# A minibinder against a Lactococcus CHAP domain

The target is a CHAP domain-containing protein from Lactococcus, and the binder is a 66-residue miniprotein. All structures and binding effects described here come from computation, not experiment.

Target sequence: MISQLANQWYAYFNGSGSSGGDIKLLNDVLGKKVGTGQCYALSDYYVNSISGFHLQGLCAFNIGSDNFSAFTSHGWKVIMKPKSSDLVAGAVVNWEFGAVAGLVSKNPYGHTGVIGSVKGNNFTTYEQNVGGVQIVQKMNRTWDSSITSIAIPPQGDKK

Starting binder: QNIMIKMVDLNKYPESPEVVKLQIKGALRGVRRFKRTGIDPEIYRFYVKQYRALRKFYRRKFGPLN

Predicted structure:
Amino acid sequence: MISQLANQWYAYFNGSGSSGGDIKLLNDVLGKKVGTGQCYALSDYYVNSISGFHLQGLCAFNIGSDNFSAFTSHGWKVIMKPKSSDLVAGAVVNWEFGAVAGLVSKNPYGHTGVIGSVKGNNFTTYEQNVGGVQIVQKMNRTWDSSITSIAIPPQGDKK
Amino acid sequence: QNIMIKMVDLNKYPESPEVVKLQIKGALRGVRRFKRTGIDPEIYRFYVKQYRALRKFYRRKFGPLN
């Protein structure tokens, strides 16, 4: 209990005080297994590293609504059903179950990752458990309406 | 394959009625998804619990749902 509070205090002052989104955090784990190796574990690692809280909820397709107040209480902006123009580097991106064509495929729980760069309707991501491969990989994606939400870190990173 | 993270703790952060409505909608989508597919009865059961808890929380704090 005391150590948990100290860890939260420590993260507030030492772990999340840099600029918004931090692509270095993602590059440091590229090719590695983060947590359980599930997609959710990567986004949770990223959120916890930046802001000192952990994602809650059951399935990735609901990350935005399940964590809306946690995000906004830590200075993040959550956009439900974002347009292509809302996508920015460093944002957590969340998709509907079964919707991310060809890569996440038949996953009934949805999918999540972190946007690395954006160019028009195309963007890159850091993701885990793509095709069952439980390491962090960079992916090429195109915006579509299957994106359920994004969460933009405080003071987002440059592209 | 994807693992349940944690049930949402409604007392941890200030919640607006609009945000709770979003969470209710999300929980209902989970109930419908996993009931229809039958793939993961444990997740279905947790979404039913979450849905009920969210609706109870909303009514207690903000009044009737429309």
């Amino acid at each position: 209990m005391i150590s948990q509070l100290a860890n939260q205090w420590y993260a507030y002052f030492n772990g999340s005080g840099s600029s918004g989104g931090d692509i270095k955090l993602l590059n440091d784990v590229l090719g590695k297994k983060v947590g359980t190796g599930q997609c959710y574990a990567l986004s949770d690692y990223y959120v916890n590293s930046i802001s000192g809280f952990h994602l809650q909820g059951l399935c990735a397709f609901n990350i935005g609504s399940d964590n809306f107040s946690a995000f906004t209480s830590h200075g993040w902006k959550v956009i439900m059903k974002p347009k292509s123009s809302d996508l920015v580097a460093g944002a957590v991106v969340n998709w509907e179950f079964g919707a991310v064509a060809g890569l996440v495929s038949k996953n009934p729980y949805g999918h999540t990752g972190v946007i690395g760069s954006v160019k028009g309707n195309n963007f890159t991501t850091y993701e885990q458990n793509v095709g069952g491969v439980q390491i962090v990989q960079k992916m090429n994606r195109t915006w579509d309406s299957s994106i359920t939400s994004i969460a933009i870190p405080p003071q987002g990173d440059k592209k | 394959q994807n693992i349940m993270i944690k049930m949402v703790d409604l007392n941890k952060y200030p919640e607006s009625p609009e945000v709770v409505k979003l969470q209710i909608k999300g929980a209902l989508r989970g109930v419908r998804r996993f009931k229809r597919t039958g793939i993961d009865p444990e997740i279905y059961r947790f979404y039913v619990k979450q849905y009920r808890a969210l609706r109870k929380f909303y009514r207690r704090k903000f009044g009737p749902l429309n």

The site runs from a helical stretch of the target carrying S65, D66, F68 and S69, across the loop from Q56 to N62, to loops bearing E96, F97, P108 and Y109. The binder covers it with a long N-terminal loop, two helices and the turn between them. Each mutant is made from the current lead, the best design so far, and compared with it. Mutations always refer to binder residues.

## The surface around F68 and S69

The verdict on V19->L is sharply reduced predicted binding. V19, in helix 1, rests against the target's F68, whereas the leucine mutant has no reliable pose from which to read contacts. Leucine is just as hydrophobic but longer and branched farther out, so the likely problem is fit.

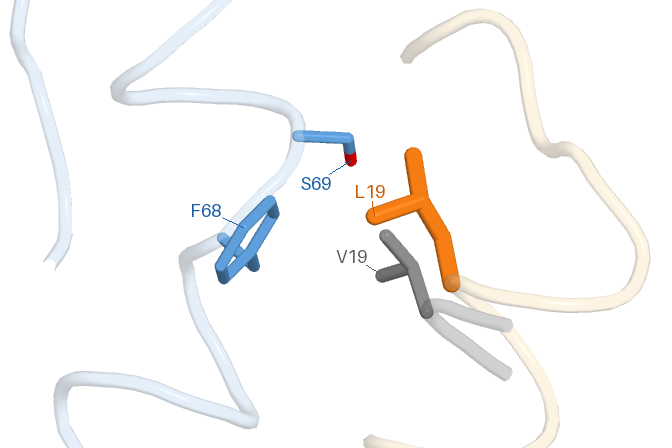
V19->L beside target F68 and S69, with the old side chain gray, the new one orange and target residues blue. These views use one predicted model apiece and draw its polar contacts as dashes; only those that persist from model to model count as bonds in the text.

In the model, V8->Q/Y13->N renders the binder far less sticky toward the target. Both positions are in the N-terminal loop, where V8 lies against target D66 and the Y13 ring covers target S69, A70, S73 and H74. Again the mutant cannot be placed with confidence. Two polar amides plausibly give up useful packing, though their effects cannot be separated here.

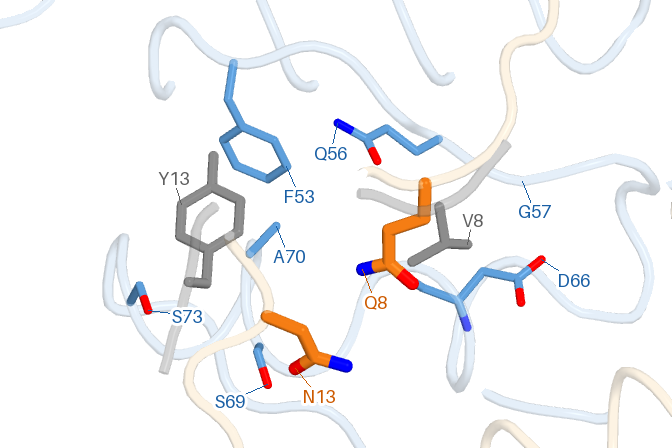
V8->Q/Y13->N, laid onto the earlier design's pose, with target residues including D66, S69, A70 and S73.

## The two helices against L58, F68 and Y109

Put simply, I43->V/F46->A is predicted to make this binder stick more tightly. Both mutations shrink side chains in helix 2. I43 only grazes target C59 and Y109, and valine does the same while also brushing L58. Alanine still meets target L58, as the phenylalanine did, and the binder's Q50 loses its hydrogen bond to target D66. Less bulk may let the helix settle more comfortably, but neither mutation can be credited alone. The pair is carried forward as the current lead.

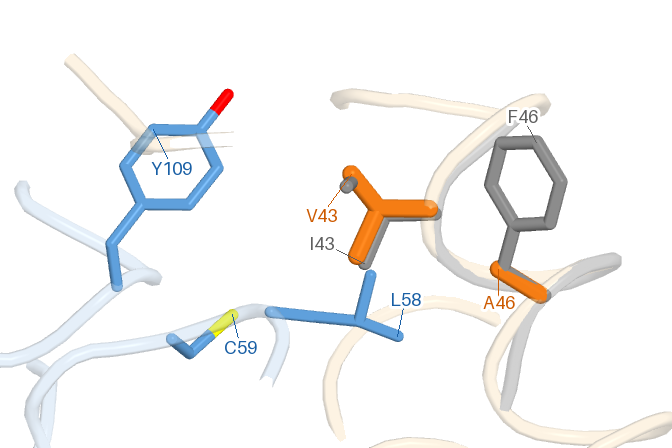
I43->V/F46->A with target L58, C59 and Y109.

The modeled complex suggests that E15->D/V19->T loosens binding relative to the current lead. The shorter acid at loop position 15 keeps the hydrogen bond to target S69, and threonine still sits on target F68. Elsewhere, the binder's M4 gains contact with target L55, while its Q23 stops bonding to the backbone of target S65. Threonine has valine's shape but brings a hydroxyl to a hydrophobic contact, a possible cost that cannot be separated from the change at 15.

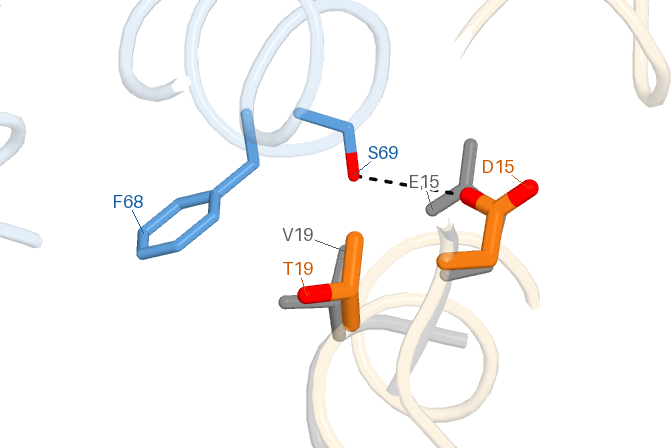
E15->D/V19->T with target F68 and S69.

For L22->I/V43->W, the computed verdict is much weaker binding. In helix 1, L22 touches target F68, and isoleucine adds S65 and M80. In helix 2, tryptophan presses on target L58, C59 and Y109, which valine only skims. Yet the binder's I3, V8 and Q23 lose contacts with target Q38, Q56 and S65, respectively, even as the Q50 bond returns. The large ring may displace its neighbors, or isoleucine may suit the helix poorly.

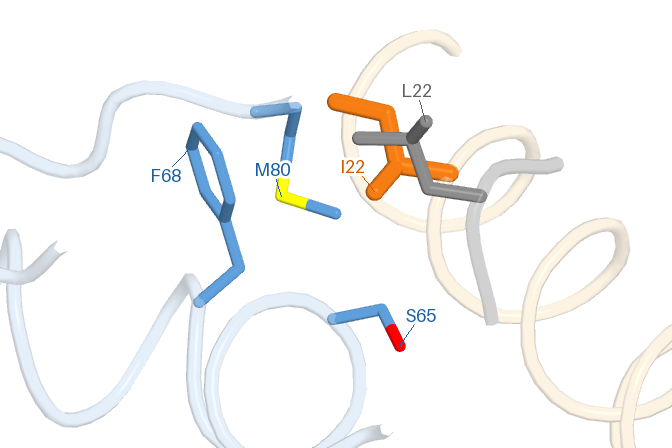
L22->I with target S65, F68 and M80.

A27->L/D40->Y leaves the binder far less sticky in the prediction. Position 27, in helix 1, remains marginal, brushing target D66 instead of N62. In the turn between the helices, D40 hydrogen-bonds to target Y109, and tyrosine replaces that bond with packing on P108 and Y109. The neighboring binder residue I39 loses its contact with P108, and the I3 and Q23 hydrogen bonds also go. The ring may be crowding the turn, although leucine could share the blame.

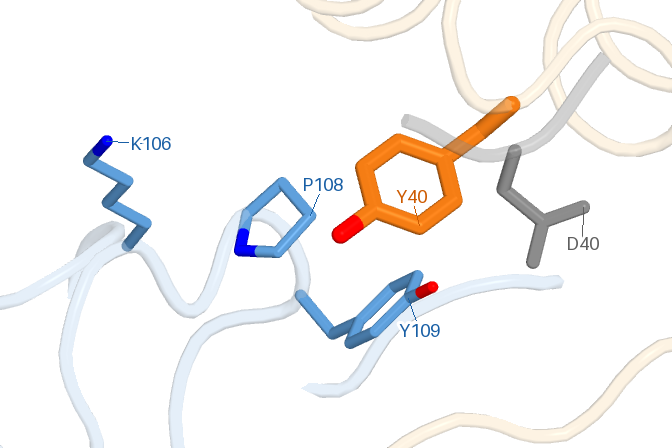
D40->Y with target K106, P108 and Y109.

## The F97 edge, the N-terminal loop and D66

In short, R33->Y is expected to leave the binder sticking about as before. Arginine at this helix 1 position lies against target F97 and P108, and so does tyrosine. The binder's I3 and Y47 lose hydrogen bonds to target Q38 and C59, while its Q23 gains packing on S65. The position seems to supply a surface for the target's rings, which either side chain can do. The current lead keeps arginine.

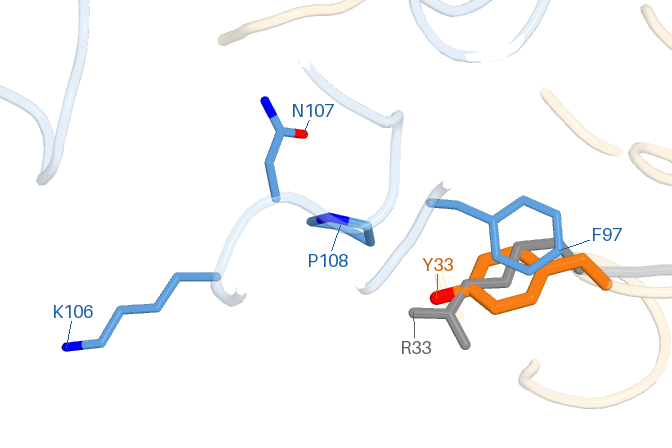
R33->Y with target F97, K106, N107 and P108.

Modeling suggests that I3->R/D9->N does not appreciably change binding. In the N-terminal loop, I3 touches target Q38 and Y40 and bonds to Q38 through its backbone, whereas arginine lies against Y109 instead. Position 9 bonds to target Q56 through its backbone, which asparagine does as well as aspartate. The binder's V8 contact with Q56 and its Y47 bond to C59 drop out with no clear net cost. Neither mutation is retained.

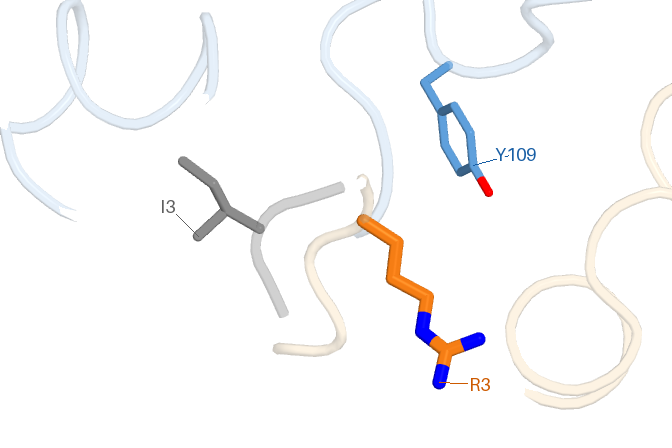
I3->R with target Y109, the old binder laid onto the new pose.

The verdict on Q23->M is improved predicted binding. Glutamine in helix 1 hydrogen-bonds to the backbone of target S65, and methionine exchanges that bond for packing against D66. A flexible, nonpolar chain may fit this spot better and cost less to remove from water than an amide. This mutation joins I43->V/F46->A in the current lead.

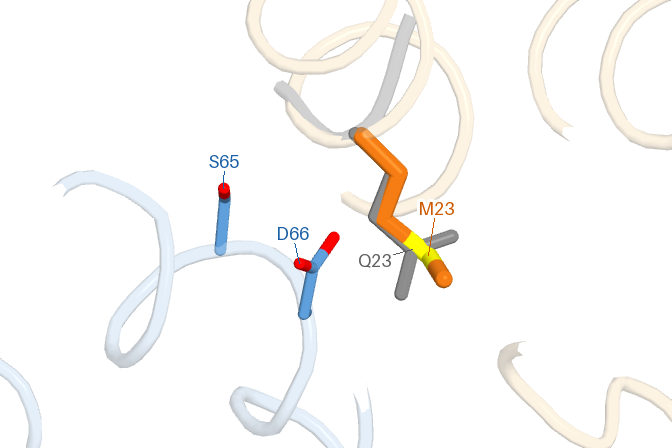
Q23->M with target S65 and D66.

## The S69 to H74 patch and the N-terminus

By the calculation, Y13->L/L22->Y makes the binder much less sticky. Leucine at 13 keeps no stable contact with the patch that tyrosine covers, and the binder's P14 and E15 both lose their hydrogen bonds to target S69. Tyrosine at 22 reaches target M80 as well as F68, while the binder's R29 trades its salt bridge with E96 for a hydrogen bond to N62. Release of the loop is a plausible cause, but added bulk at 22 may also matter.

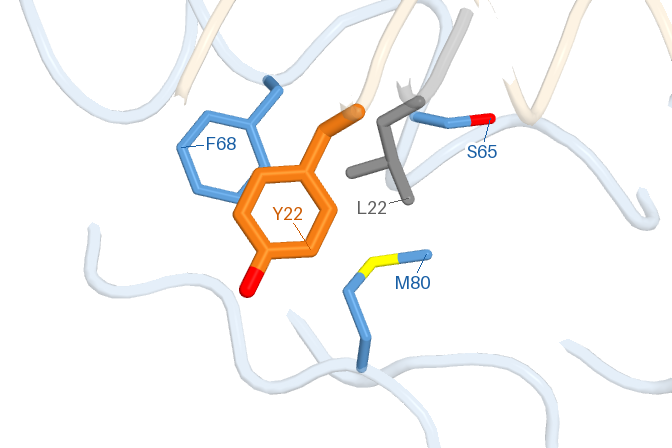
L22->Y with target S65, F68 and M80.

Simply put, Q1->E should bind about as tightly as the current lead, according to the model. Q1 bonds to target Q38 through its backbone, while glutamate only brushes Q38 and Y109. Chain ends are often mobile, which may explain why the lost bond and added charge matter so little. Q1 stays.

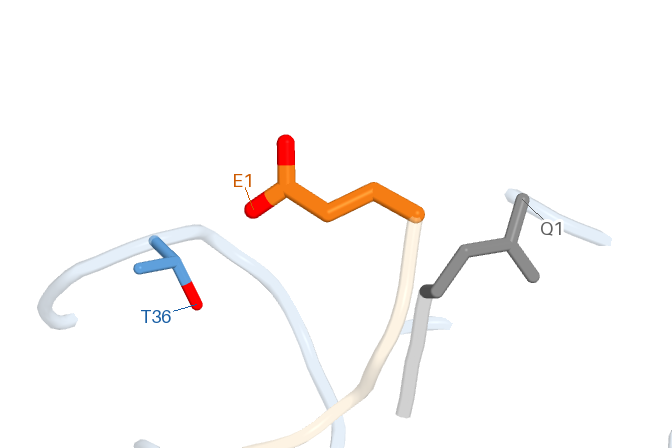
Q1->E with target T36, the old binder laid onto the new pose.

The modeled complex indicates that Y13->H greatly loosens binding. Tyrosine spans target S69, A70, S73 and H74, but histidine reaches only A70. New contacts from the binder's I3, R33 and Q50 do not compensate, and its Y47 loses the bond to the C59 backbone. This mutant isolates position 13. Together with the asparagine and leucine mutants, it suggests that the patch needs the reach and breadth of tyrosine's ring.

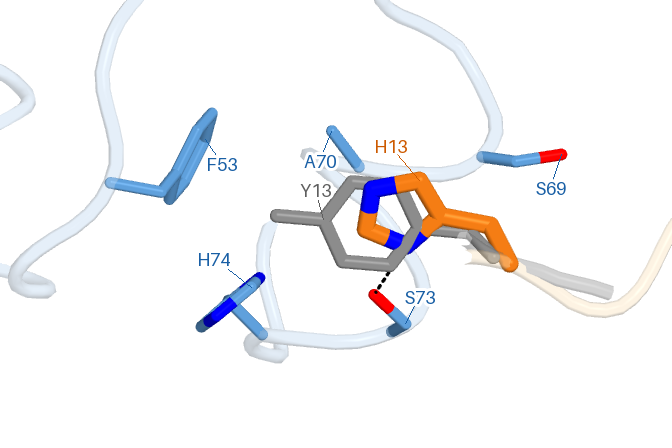
Y13->H with target F53, S69, A70, S73 and H74.

## Contacts at F97, L58 and F68

R33->K/A46->F receives a verdict of sharply reduced predicted binding. Lysine keeps target F97, leaves P108, and gains F61 and a salt bridge with E96. The restored phenylalanine touches target G57 as well as L58. Meanwhile the binder's K6 loses its backbone-to-backbone bond with G57, and its M4 and V8 come away from target Y40 and Q56. Bulk at 46 may pry up the N-terminal loop, consistent with the earlier gain from trimming helix 2, but lysine's part is unresolved.

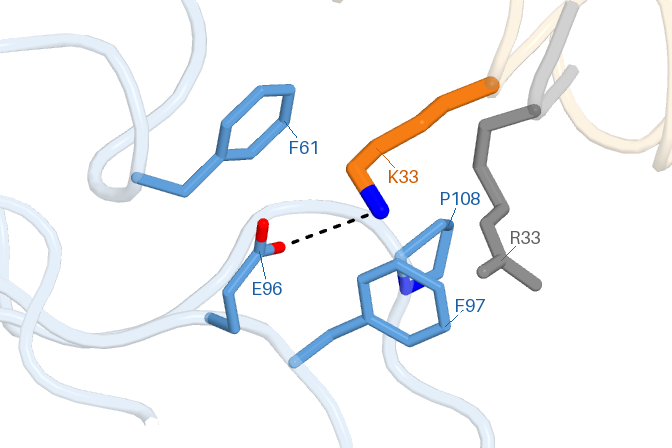
R33->K with target F61, E96, F97 and P108.

I3->S renders the binder neither more nor less sticky, as far as the prediction can tell. In the current lead, I3 lies against target Y109, and serine makes only glancing contact with L58 and Y109. With both arginine and serine tolerated, this side chain appears to contribute little. I3 is kept.

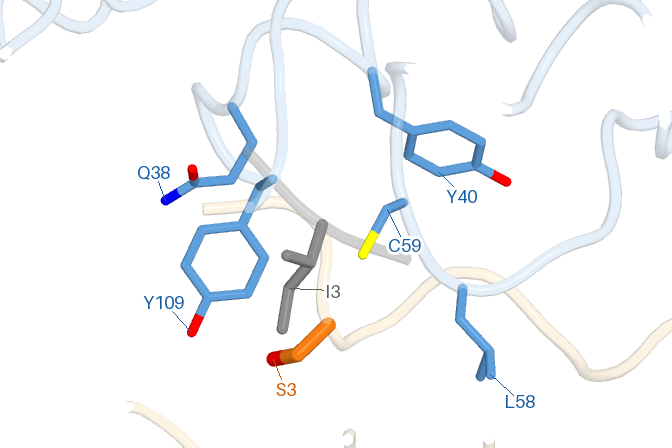
I3->S with target Q38, Y40, L58, C59 and Y109.

R33->Y, now alongside M23, is predicted to stick much as the current lead does. Tyrosine again takes over arginine's contacts with target F97 and P108, and the binder's Y47 again loses its bond to the C59 backbone. The repeat suggests that a positive charge is dispensable here. Arginine stays.

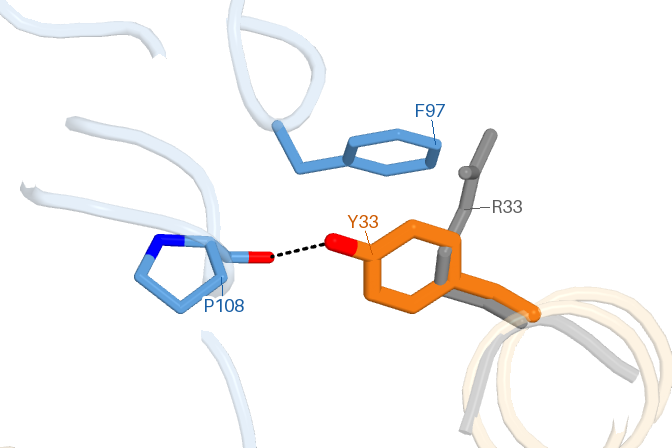
R33->Y with target F97 and P108.

The model suggests that L22->M leaves binding essentially unchanged. Methionine preserves leucine's contact with target F68 and extends to S65 and M80. Isoleucine and tyrosine also reached M80, in much poorer double mutants, so that contact has brought no evident benefit. L22 is retained.

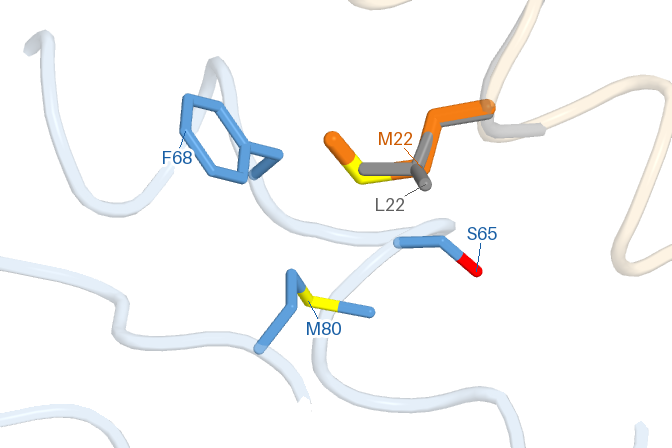
L22->M with target S65, F68 and M80.

## The resulting interface

The best design carries Q23->M/I43->V/F46->A. It has a confidently modeled interface and is predicted to bind far better than the starting binder.

Final binder: QNIMIKMVDLNKYPESPEVVKLMIKGALRGVRRFKRTGIDPEVYRAYVKQYRALRKFYRRKFGPLN

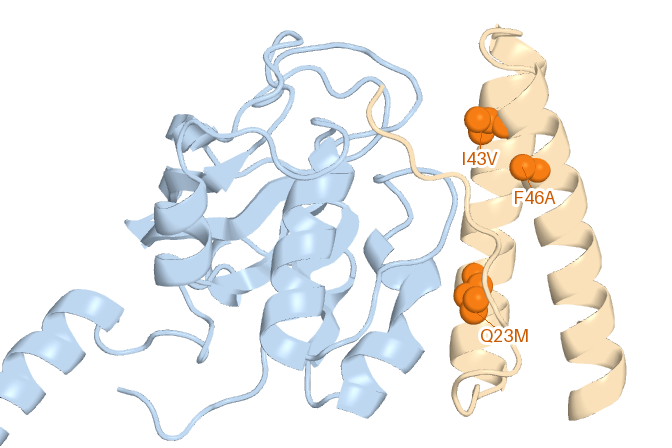
The whole final complex, with the target pale blue, the binder pale orange and side chains that differ from the start as orange spheres.

## What this target wants

The predictions favor tyrosine at binder position 13, across target S69, A70, S73 and H74, and compact, nonpolar valine at 19 against F68. They prefer methionine to glutamine at 23, beside D66, and the small pair V43 and A46 facing L58. Leucine or methionine serves at 22, and arginine or tyrosine at 33. Positions 1 and 3 accept the changes tried.

The favored design also retains the binder's K6 backbone bond to target G57, the R29 salt bridge to E96, the D40 bond to Y109, and the packing of F34 and Y47 around C59. None of these positions was mutated alone, so their individual worth is uncertain.

The computed results argue against a smaller side chain at 13 or leucine at 19. Less firmly, because the evidence comes from double mutants, they argue against large rings at 22, 40, 43 and 46. Extra contact at a mutated position often accompanies losses elsewhere, so a change is best judged across the whole interface.